# A minibinder for a Parcubacteria nucleotidyltransferase

The starting design is a helical minibinder of 85 residues, modelled against a nucleotidyltransferase from the Parcubacteria group. All structures and outcomes here are computed predictions, and none has been checked by experiment.

Target sequence: MSELKNIRWKQRFENFKRAHMQLEIALKEDTEHNPLFRAALIQTFEFLFELSWKTMNDKLEYEGFALKNPRDVILQALQSEYISDGKAWIGALEMRNALSHMYDEQISIKAEKMIRVEYSPLFKNLYEYLENSI

Starting design: SVREKLEKYAKKVEEALSKKELDKVVKHFKRLGEILIEAVKEGFPPQLLIHLGQAYLNKIKRGNRKAYEEVKGDFEETVEILRRH

This is the structural model for those sequences.
Amino acid sequence: MSELKNIRWKQRFENFKRAHMQLEIALKEDTEHNPLFRAALIQTFEFLFELSWKTMNDKLEYEGFALKNPRDVILQALQSEYISDGKAWIGALEMRNALSHMYDEQISIKAEKMIRVEYSPLFKNLYEYLENSI
Amino acid sequence: SVREKLEKYAKKVEEALSKKELDKVVKHFKRLGEILIEAVKEGFPPQLLIHLGQAYLNKIKRGNRKAYEEVKGDFEETVEILRRH
């Protein structure tokens, strides 16, 4: 049981690593002025955010926690020192939720800026933490 | 260029969605899928193209569920082709 949970978070972390590389690739395009590549960046962010909180949840389950939603996972990950900057992580959650319910170009422009400036470093730091935890 | 084709047909999908023209949404999105395959052969990263196509499939899903159902199977095939590169 415990070894299965240890394998599960590491397998999801492999998917997280690939998605993080996909975000880095998307960030090389002109996502600010090109709506096509902005849409691709936003889709990549939503995918990576989903994998990030689920990977953290799998690792927390391996450590004995039982959590049900991404907000609680982020808060416990902060307490367990998987992540820092709790305000930015909660902001990323709120942005992911807003994006799933809206088609608005103005929200997409705001999301692009936040992903590039504030959220991309969060994923990089989580990647480094989890890589050192293997 | 393949980049110009991507931008052109992505715009055509959006315009067809706004005009509620189901047949044009389907037609233009299928053409976009063909251009995604062309783009990966010209060196665009496959995963960038998958996310681009997924973004537009999601726009279709939100704007016209019937069009979405007509194209999702073809898009899944496009994704498999892109992943092989």

The binder lays its third helix across a mostly helical face of the target. Binder L6, L52 and Y56 gather around target L36, while binder R3, F44 and L48 cover the neighbouring F37. Further along helix 3, binder H51, Q54, A55 and N58 meet target Q43, and R62 reaches target Y103. Helix 1 adds a salt bridge from R3 to target E29 and a hydrogen bond from E7 to target N34.

Each trial mutates the best design so far, called the parent, and is compared with it. All mutations are in the binder.

## 1. Q47R/L48M

It seems that Q47R/L48M, placed in the parent, is unfavorable to predicted binding. In the parent, Q47 rests against target Q22, and L48 fits among target A26, E29 and F37. The variant has no reliable pose, so its contacts are unknown. Flexible methionine may fill that space less well than branched leucine, or the long, charged arginine may be unwelcome, but the two effects cannot be separated. Neither mutation is kept.

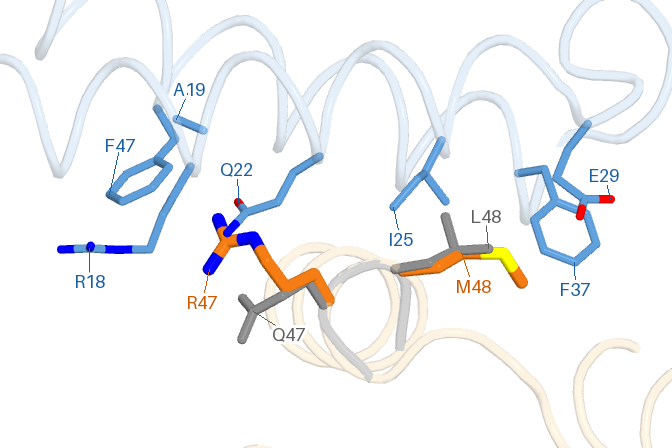
Q47R/L48M laid onto the parent's pose near target Q22, I25, E29 and F37, with old side chains gray, new ones orange and target residues blue. Throughout, dashed lines are the polar contacts of just the one model drawn; the discussion ignores those that don't recur across predictions.

## 2. A55E

Predicted binding with A55E worsens sharply. The parent's A55, on helix 3, lies against target A39 and Q43, and the variant cannot be placed with confidence. Glutamate probably brings a charge into a close-fitting spot where it must shed water, and neither of those target residues offers an opposite charge. The parent is unchanged.

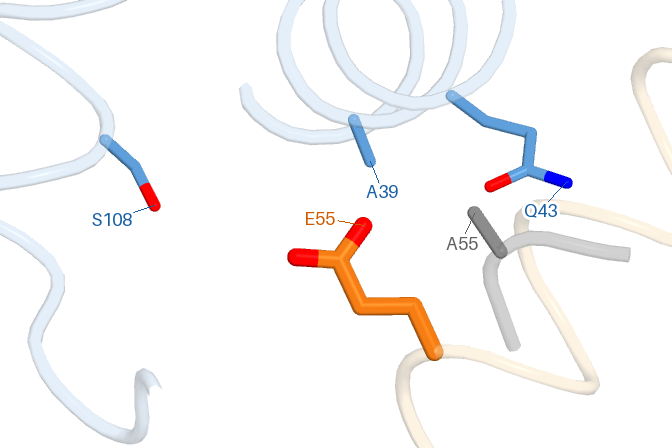
A55E beside target A39, Q43 and S108.

## 3. L6V/L52E

In this binder, L6V/L52E greatly reduces predicted binding. Both leucines, on helices 1 and 3 respectively, touch target L36 in the parent, and no dependable pose emerges without them. Valine shortens one nonpolar contact, and glutamate puts a carboxylate beside a hydrophobic side chain. Either could contribute to the loss, and the pair is dropped.

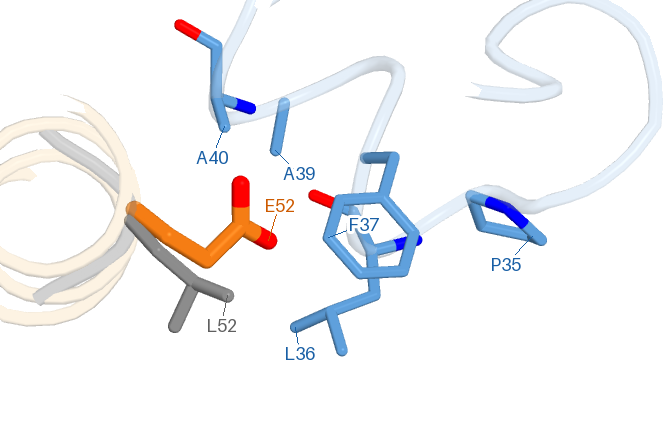
L52E laid onto the parent's pose, with target L36, F37, A39 and A40.

## 4. E7V/P45V

After E7V/P45V, the binder is predicted to bind more loosely. The parent's E7 hydrogen-bonds to target N34 and touches L36, while P45, in the loop before helix 3, leans on target I25. The variant's placement is uncertain. Valine may be a poor partner for the polar N34, and removing proline may loosen the loop. The parent stays.

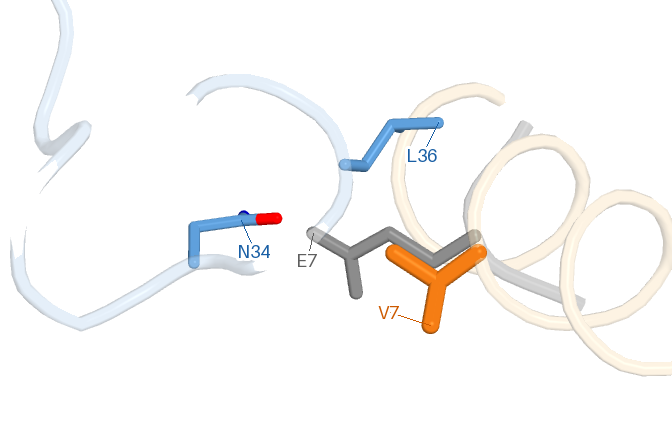
E7V next to target N34 and L36.

## 5. Q54K/Y56W

Q54K/Y56W: a much worse binder, by prediction. On helix 3 of the parent, Q54 lies against target Q43 and Y56 against target L36. Lysine adds a charge next to a neutral amide, and tryptophan needs more room than tyrosine and lacks its hydroxyl. With no trustworthy pose for the variant, it is unclear which matters. Both are discarded.

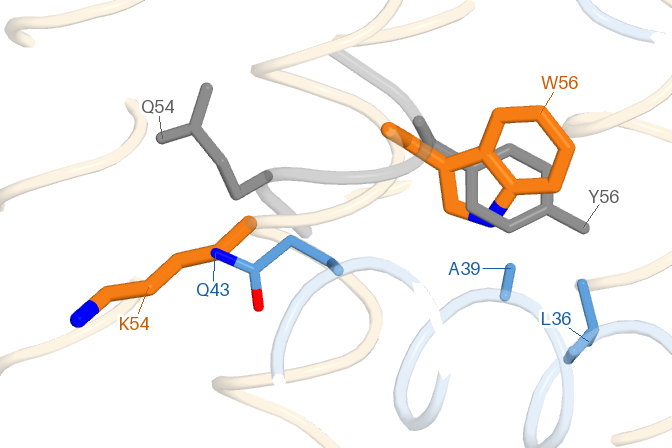
Q54K/Y56W with target L36, A39 and Q43.

## 6. H51E

H51E seems strongly unfavorable to modelled binding when placed in the parent. H51, on helix 3, hydrogen-bonds to target Q22 and nestles against target Q43, T44 and F47. The variant finds no convincing pose. As this mutation comes alone, the loss belongs to position 51. A flat, largely neutral ring probably suits this partly polar, partly aromatic surface far better than a carboxylate does. H51 is retained.

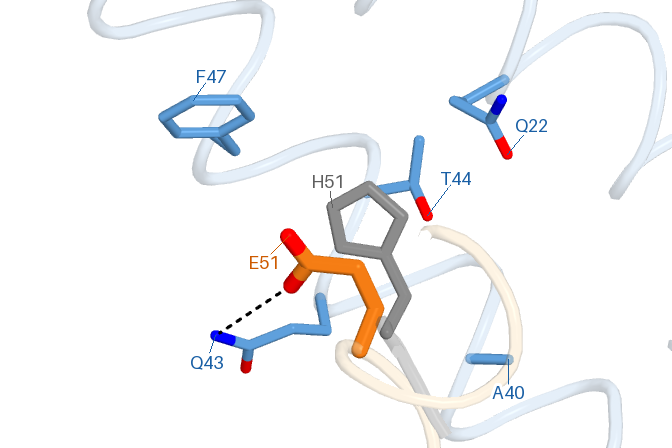
H51E among target Q22, Q43, T44 and F47.

## 7. F44Y/Y56W

Computed binding with F44Y/Y56W worsens greatly. The parent's loop residue F44 makes an aromatic contact with target F37, and Y56 touches target L36. The new contacts cannot be read reliably. Both variants carrying Y56W fare badly, which casts suspicion on the bulky tryptophan, but neither isolates it, and the added hydroxyl at position 44 may also cost something. The pair is not kept.

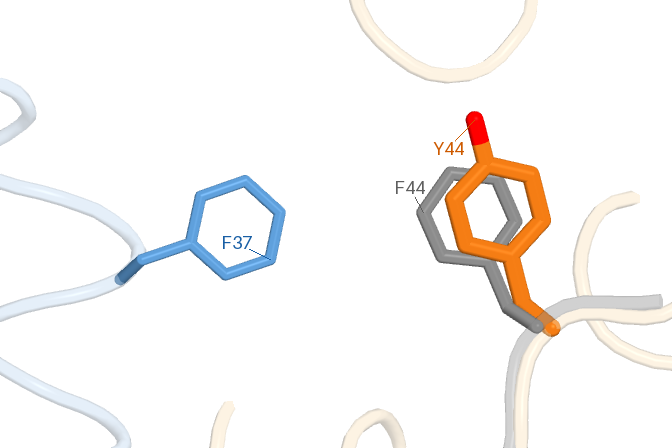
F44Y laid onto the parent's pose beside target F37.

## 8. L52A

In this binder, L52A greatly boosts predicted binding. Alanine still touches target L36, as leucine does in the parent. Around it, binder L6 now reaches target F37, and E7 rests on target N34 and P35 in place of its hydrogen bond to N34. Binder L48 loses contact with target E29, and H51 no longer presses on target Q22.

A plausible reading is that leucine crowds the protruding target L36, whereas alanine leaves a nonpolar hollow for it and lets helix 1 settle. Glutamate, tried here in trial 3, offers neither the room nor the nonpolar lining. The L52A design becomes the parent.

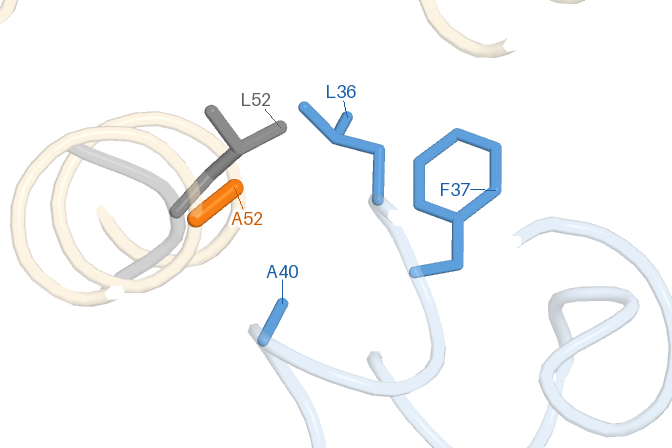
L52A facing target L36, F37 and A40.

## 9. R3I/A10P

After R3I/A10P, the binder is expected to bind far more loosely. R3 forms a salt bridge with target E29 and lies on F37, whereas I3 makes no lasting contact. P10 touches target L36 as A10 does, but proline lacks the backbone NH that a helix needs and may distort helix 1. Consistent with that, binder E7 comes away from target N34 and P35. Binder L32 also leaves target L36, although L48 regains target E29. Either mutation could be responsible, and neither is kept.

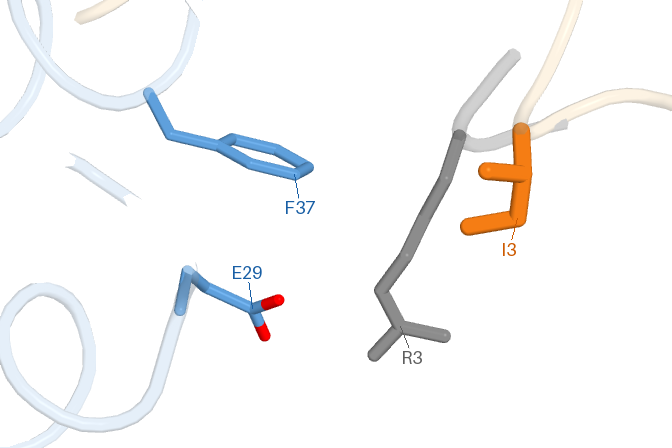
R3I with target E29 and F37.

## 10. L32I/F44R

L32I/F44R: a better binder, as modelled. On helix 2, L32 touches target L36, which I32 only grazes. In the loop, the contact of F44 with target F37 disappears, and R44 finds no consistent partner. Binder A10 moves from target L36 to P35, and E7 moves from target P35 to H33, near the like-charged D30. Binder P45 loses target I25.

These contacts do not explain the gain, and neither mutation can be credited alone. Both join L52A in the new parent.

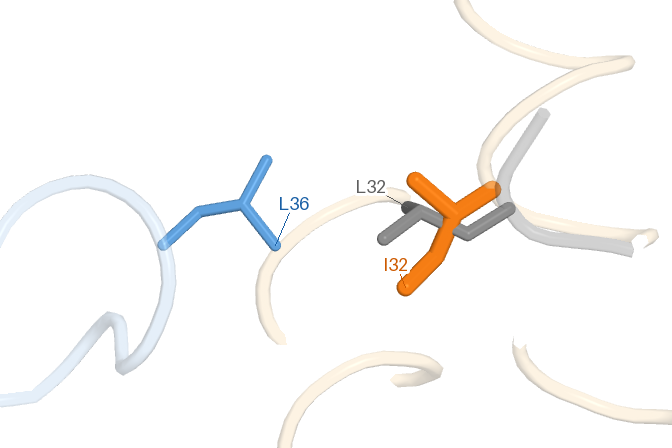
L32I beside target L36, with the old binder laid onto the new pose.

## 11. A55F

Placed in this parent, A55F appears highly unfavorable to predicted binding. A55 sits snugly against target A39, A40 and Q43, and the variant has no well-defined pose. A phenyl ring probably does not fit that space as this parent sits on the target. The parent stays as it is.

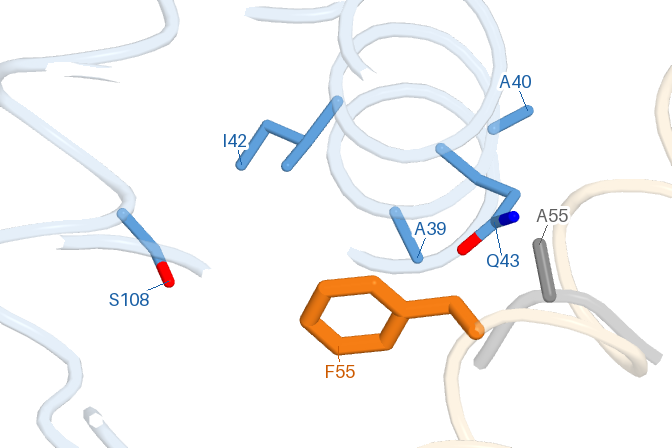
A55F with target A39, A40, I42 and Q43.

## 12. K11R/A55F

Modelled binding with K11R/A55F worsens by a wide margin. K11, on helix 1, hydrogen-bonds to the backbone of target H33 and touches P35, while R11 holds no stable contact. F55 keeps target A39 and Q43 and trades A40 for I42. Binder R44 gains target F37 and L48 gains target A26 and A40, but R3 loses its salt bridge to target E29, and E7 withdraws from target D30 and H33. The ring can evidently be housed, perhaps at the expense of helix 1's hold. The pair is dropped.

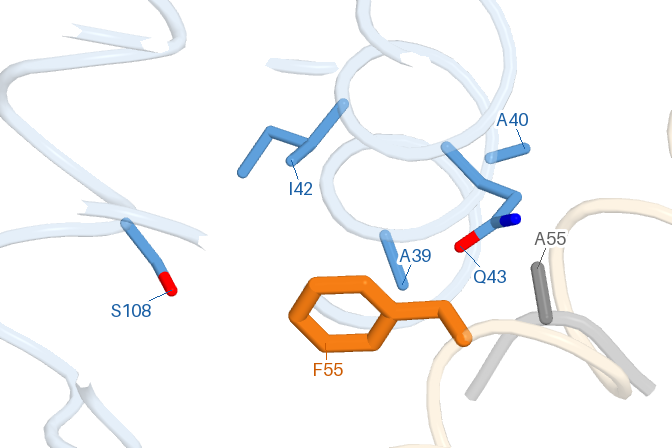
A55F in the K11R/A55F variant, near target A39, A40, I42 and Q43.

## 13. I32L/A55F

In this binder, I32L/A55F boosts computed binding. The restored L32 again rests fully on target L36, and the pose shifts. Where A55 meets target A39, A40 and Q43, F55 lies against A39, I42 and Y103, a nonpolar and aromatic setting that suits a phenyl ring. Binder E14 gains a salt bridge to target R38 and a hydrogen bond to Y103, and A10 returns to target L36. Binder R3 gives up its salt bridge to target E29, and E7 leaves target H33 and the like-charged D30.

This variant differs from that of trial 11 only at position 32, so leucine there matters greatly when F55 is present. It may permit a pose in which the ring has room. I32L is not tried alone, so the ring's own share of the gain is unknown. This design becomes the parent.

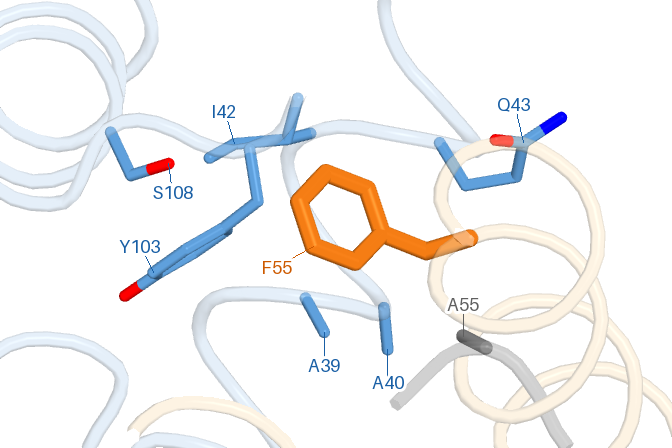
A55F in the I32L/A55F variant, with target A39, I42, Q43 and Y103.

## 14. E7Q

After E7Q, the binder is predicted to bind about as before. Glutamine keeps glutamate's contact with target N34 and adds a hydrogen bond to the backbone of H33, while binder K11 loses target P35. The negative charge seems dispensable here, and a hydrogen bond at the rim may gain little over one made with water. The parent keeps E7.

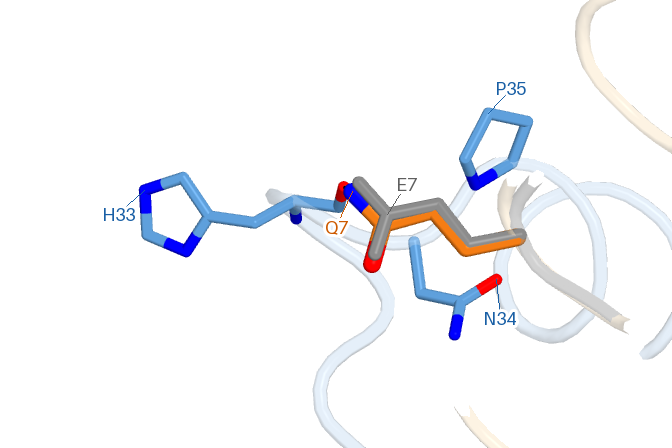
E7Q beside target H33, N34 and P35.

## 15. K11L

K11L: a worse binder, according to the prediction. Leucine touches target P35 just as lysine does, and the differences lie elsewhere. Binder E14 loses its salt bridge to target R38 and its hydrogen bond to Y103, and L32 parts from target L36. New contacts from binder E7 to target P35 and from binder R62 to target S100 apparently do not compensate. Leucine may reseat helix 1 enough to break the polar links of E14. K11 stays.

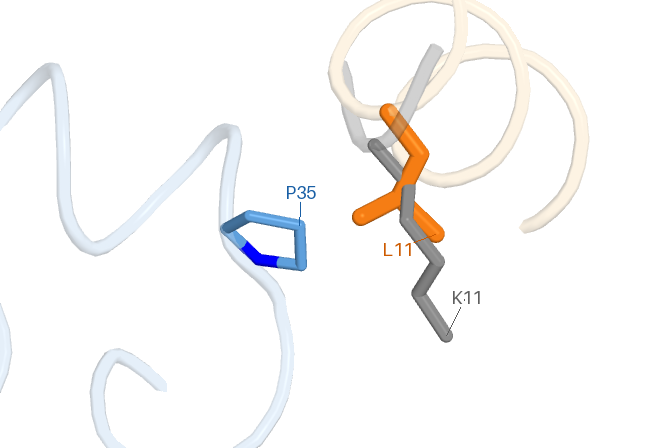
K11L against target P35.

## 16. E7L/L32F

It seems that E7L/L32F, added to the parent, is very unfavorable to computed binding. The parent's E7 touches target N34 and its L32 touches target L36, but the variant cannot be positioned reliably. Phenylalanine may crowd L36, which would agree with the sensitivity of position 32 to shape, and leucine at position 7 may suit the polar N34 poorly. Neither is carried forward.

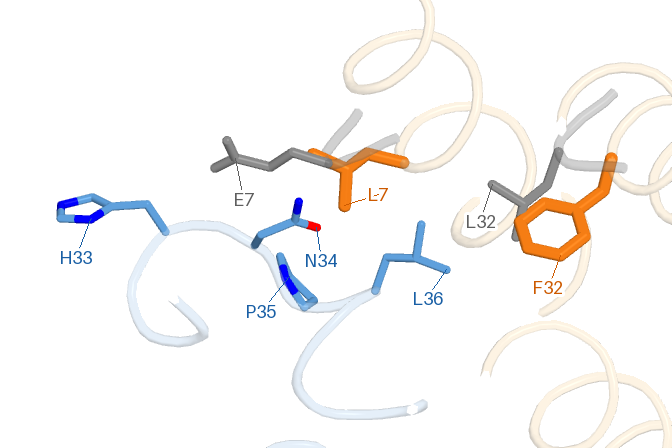
E7L/L32F with target H33, N34, P35 and L36.

## 17. L49I/K59Y

Predicted binding with L49I/K59Y holds at about the parent's level. Both positions are on helix 3, and residue 49 only brushes target L36 in either form. K59 hydrogen-bonds to the backbone of target L99 and H101 and lies on Y103. Y59 keeps the L99 bond and the Y103 contact, loses H101 and adds M102. Binder F55 gains target Q43, and R62 exchanges its contact with target H101 for one with S100 and a hydrogen bond to the backbone of L99. The changes appear to cancel, and the parent is retained.

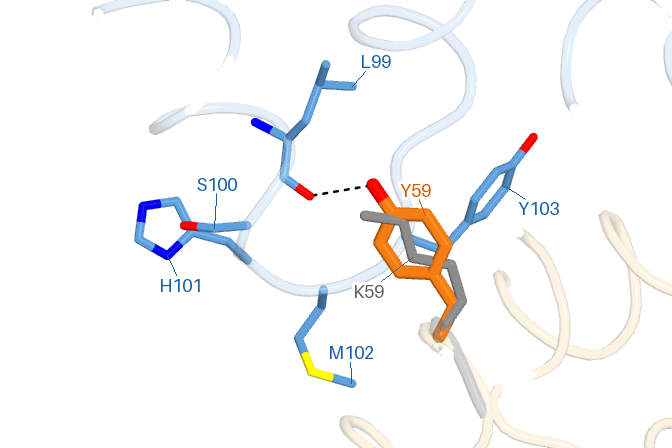
K59Y alongside target L99, S100, H101, M102 and Y103.

## The final design

The best design comes from trial 13. It carries F44R/L52A/A55F, with position 32 back to its original leucine. It has a confidently modelled interface and is predicted to bind far better than the starting design.

Final sequence: SVREKLEKYAKKVEEALSKKELDKVVKHFKRLGEILIEAVKEGRPPQLLIHAGQFYLNKIKRGNRKAYEEVKGDFEETVEILRRH

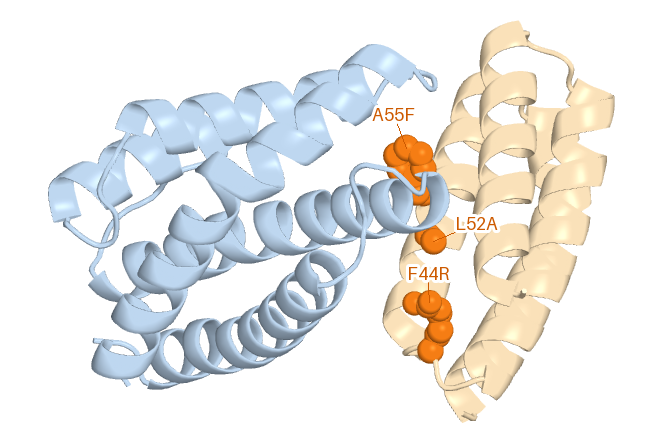
The whole final complex, with the target pale blue, the binder pale orange and the side chains of F44R, L52A and A55F as orange spheres.

## What this target wants from a binder

The predictions favor a nonpolar socket with enough room for target L36. Binder L6, A10, L32 and A52 line it, and L48 covers the adjacent target A26, F37 and A40. The clearest lesson is to keep position 52 small, since L52A alone brings a large predicted gain. Position 55 takes alanine, or phenylalanine against target A39, I42 and Y103, but the ring is favored only in a design with leucine at position 32.

Around this core, the predictions favor polar side chains with specific partners. Binder H51 lies on target Q43 and T44, and N58 hydrogen-bonds to target Q43. In the final pose, binder E14 pairs with target R38, and binder R44 with target E29. Binder K59 and R62 donate hydrogen bonds to the target backbone from L99 to H101. Lysine is preferred to leucine at position 11, while glutamine at 7 and tyrosine at 59 (tried with L49I) are tolerated.

The predictions disfavor glutamate at positions 51 and 55, and F55 combined with I32. Glutamate at 52, tryptophan at 56, phenylalanine at 32 and proline within helix 1 also look risky, although each appears only alongside another mutation.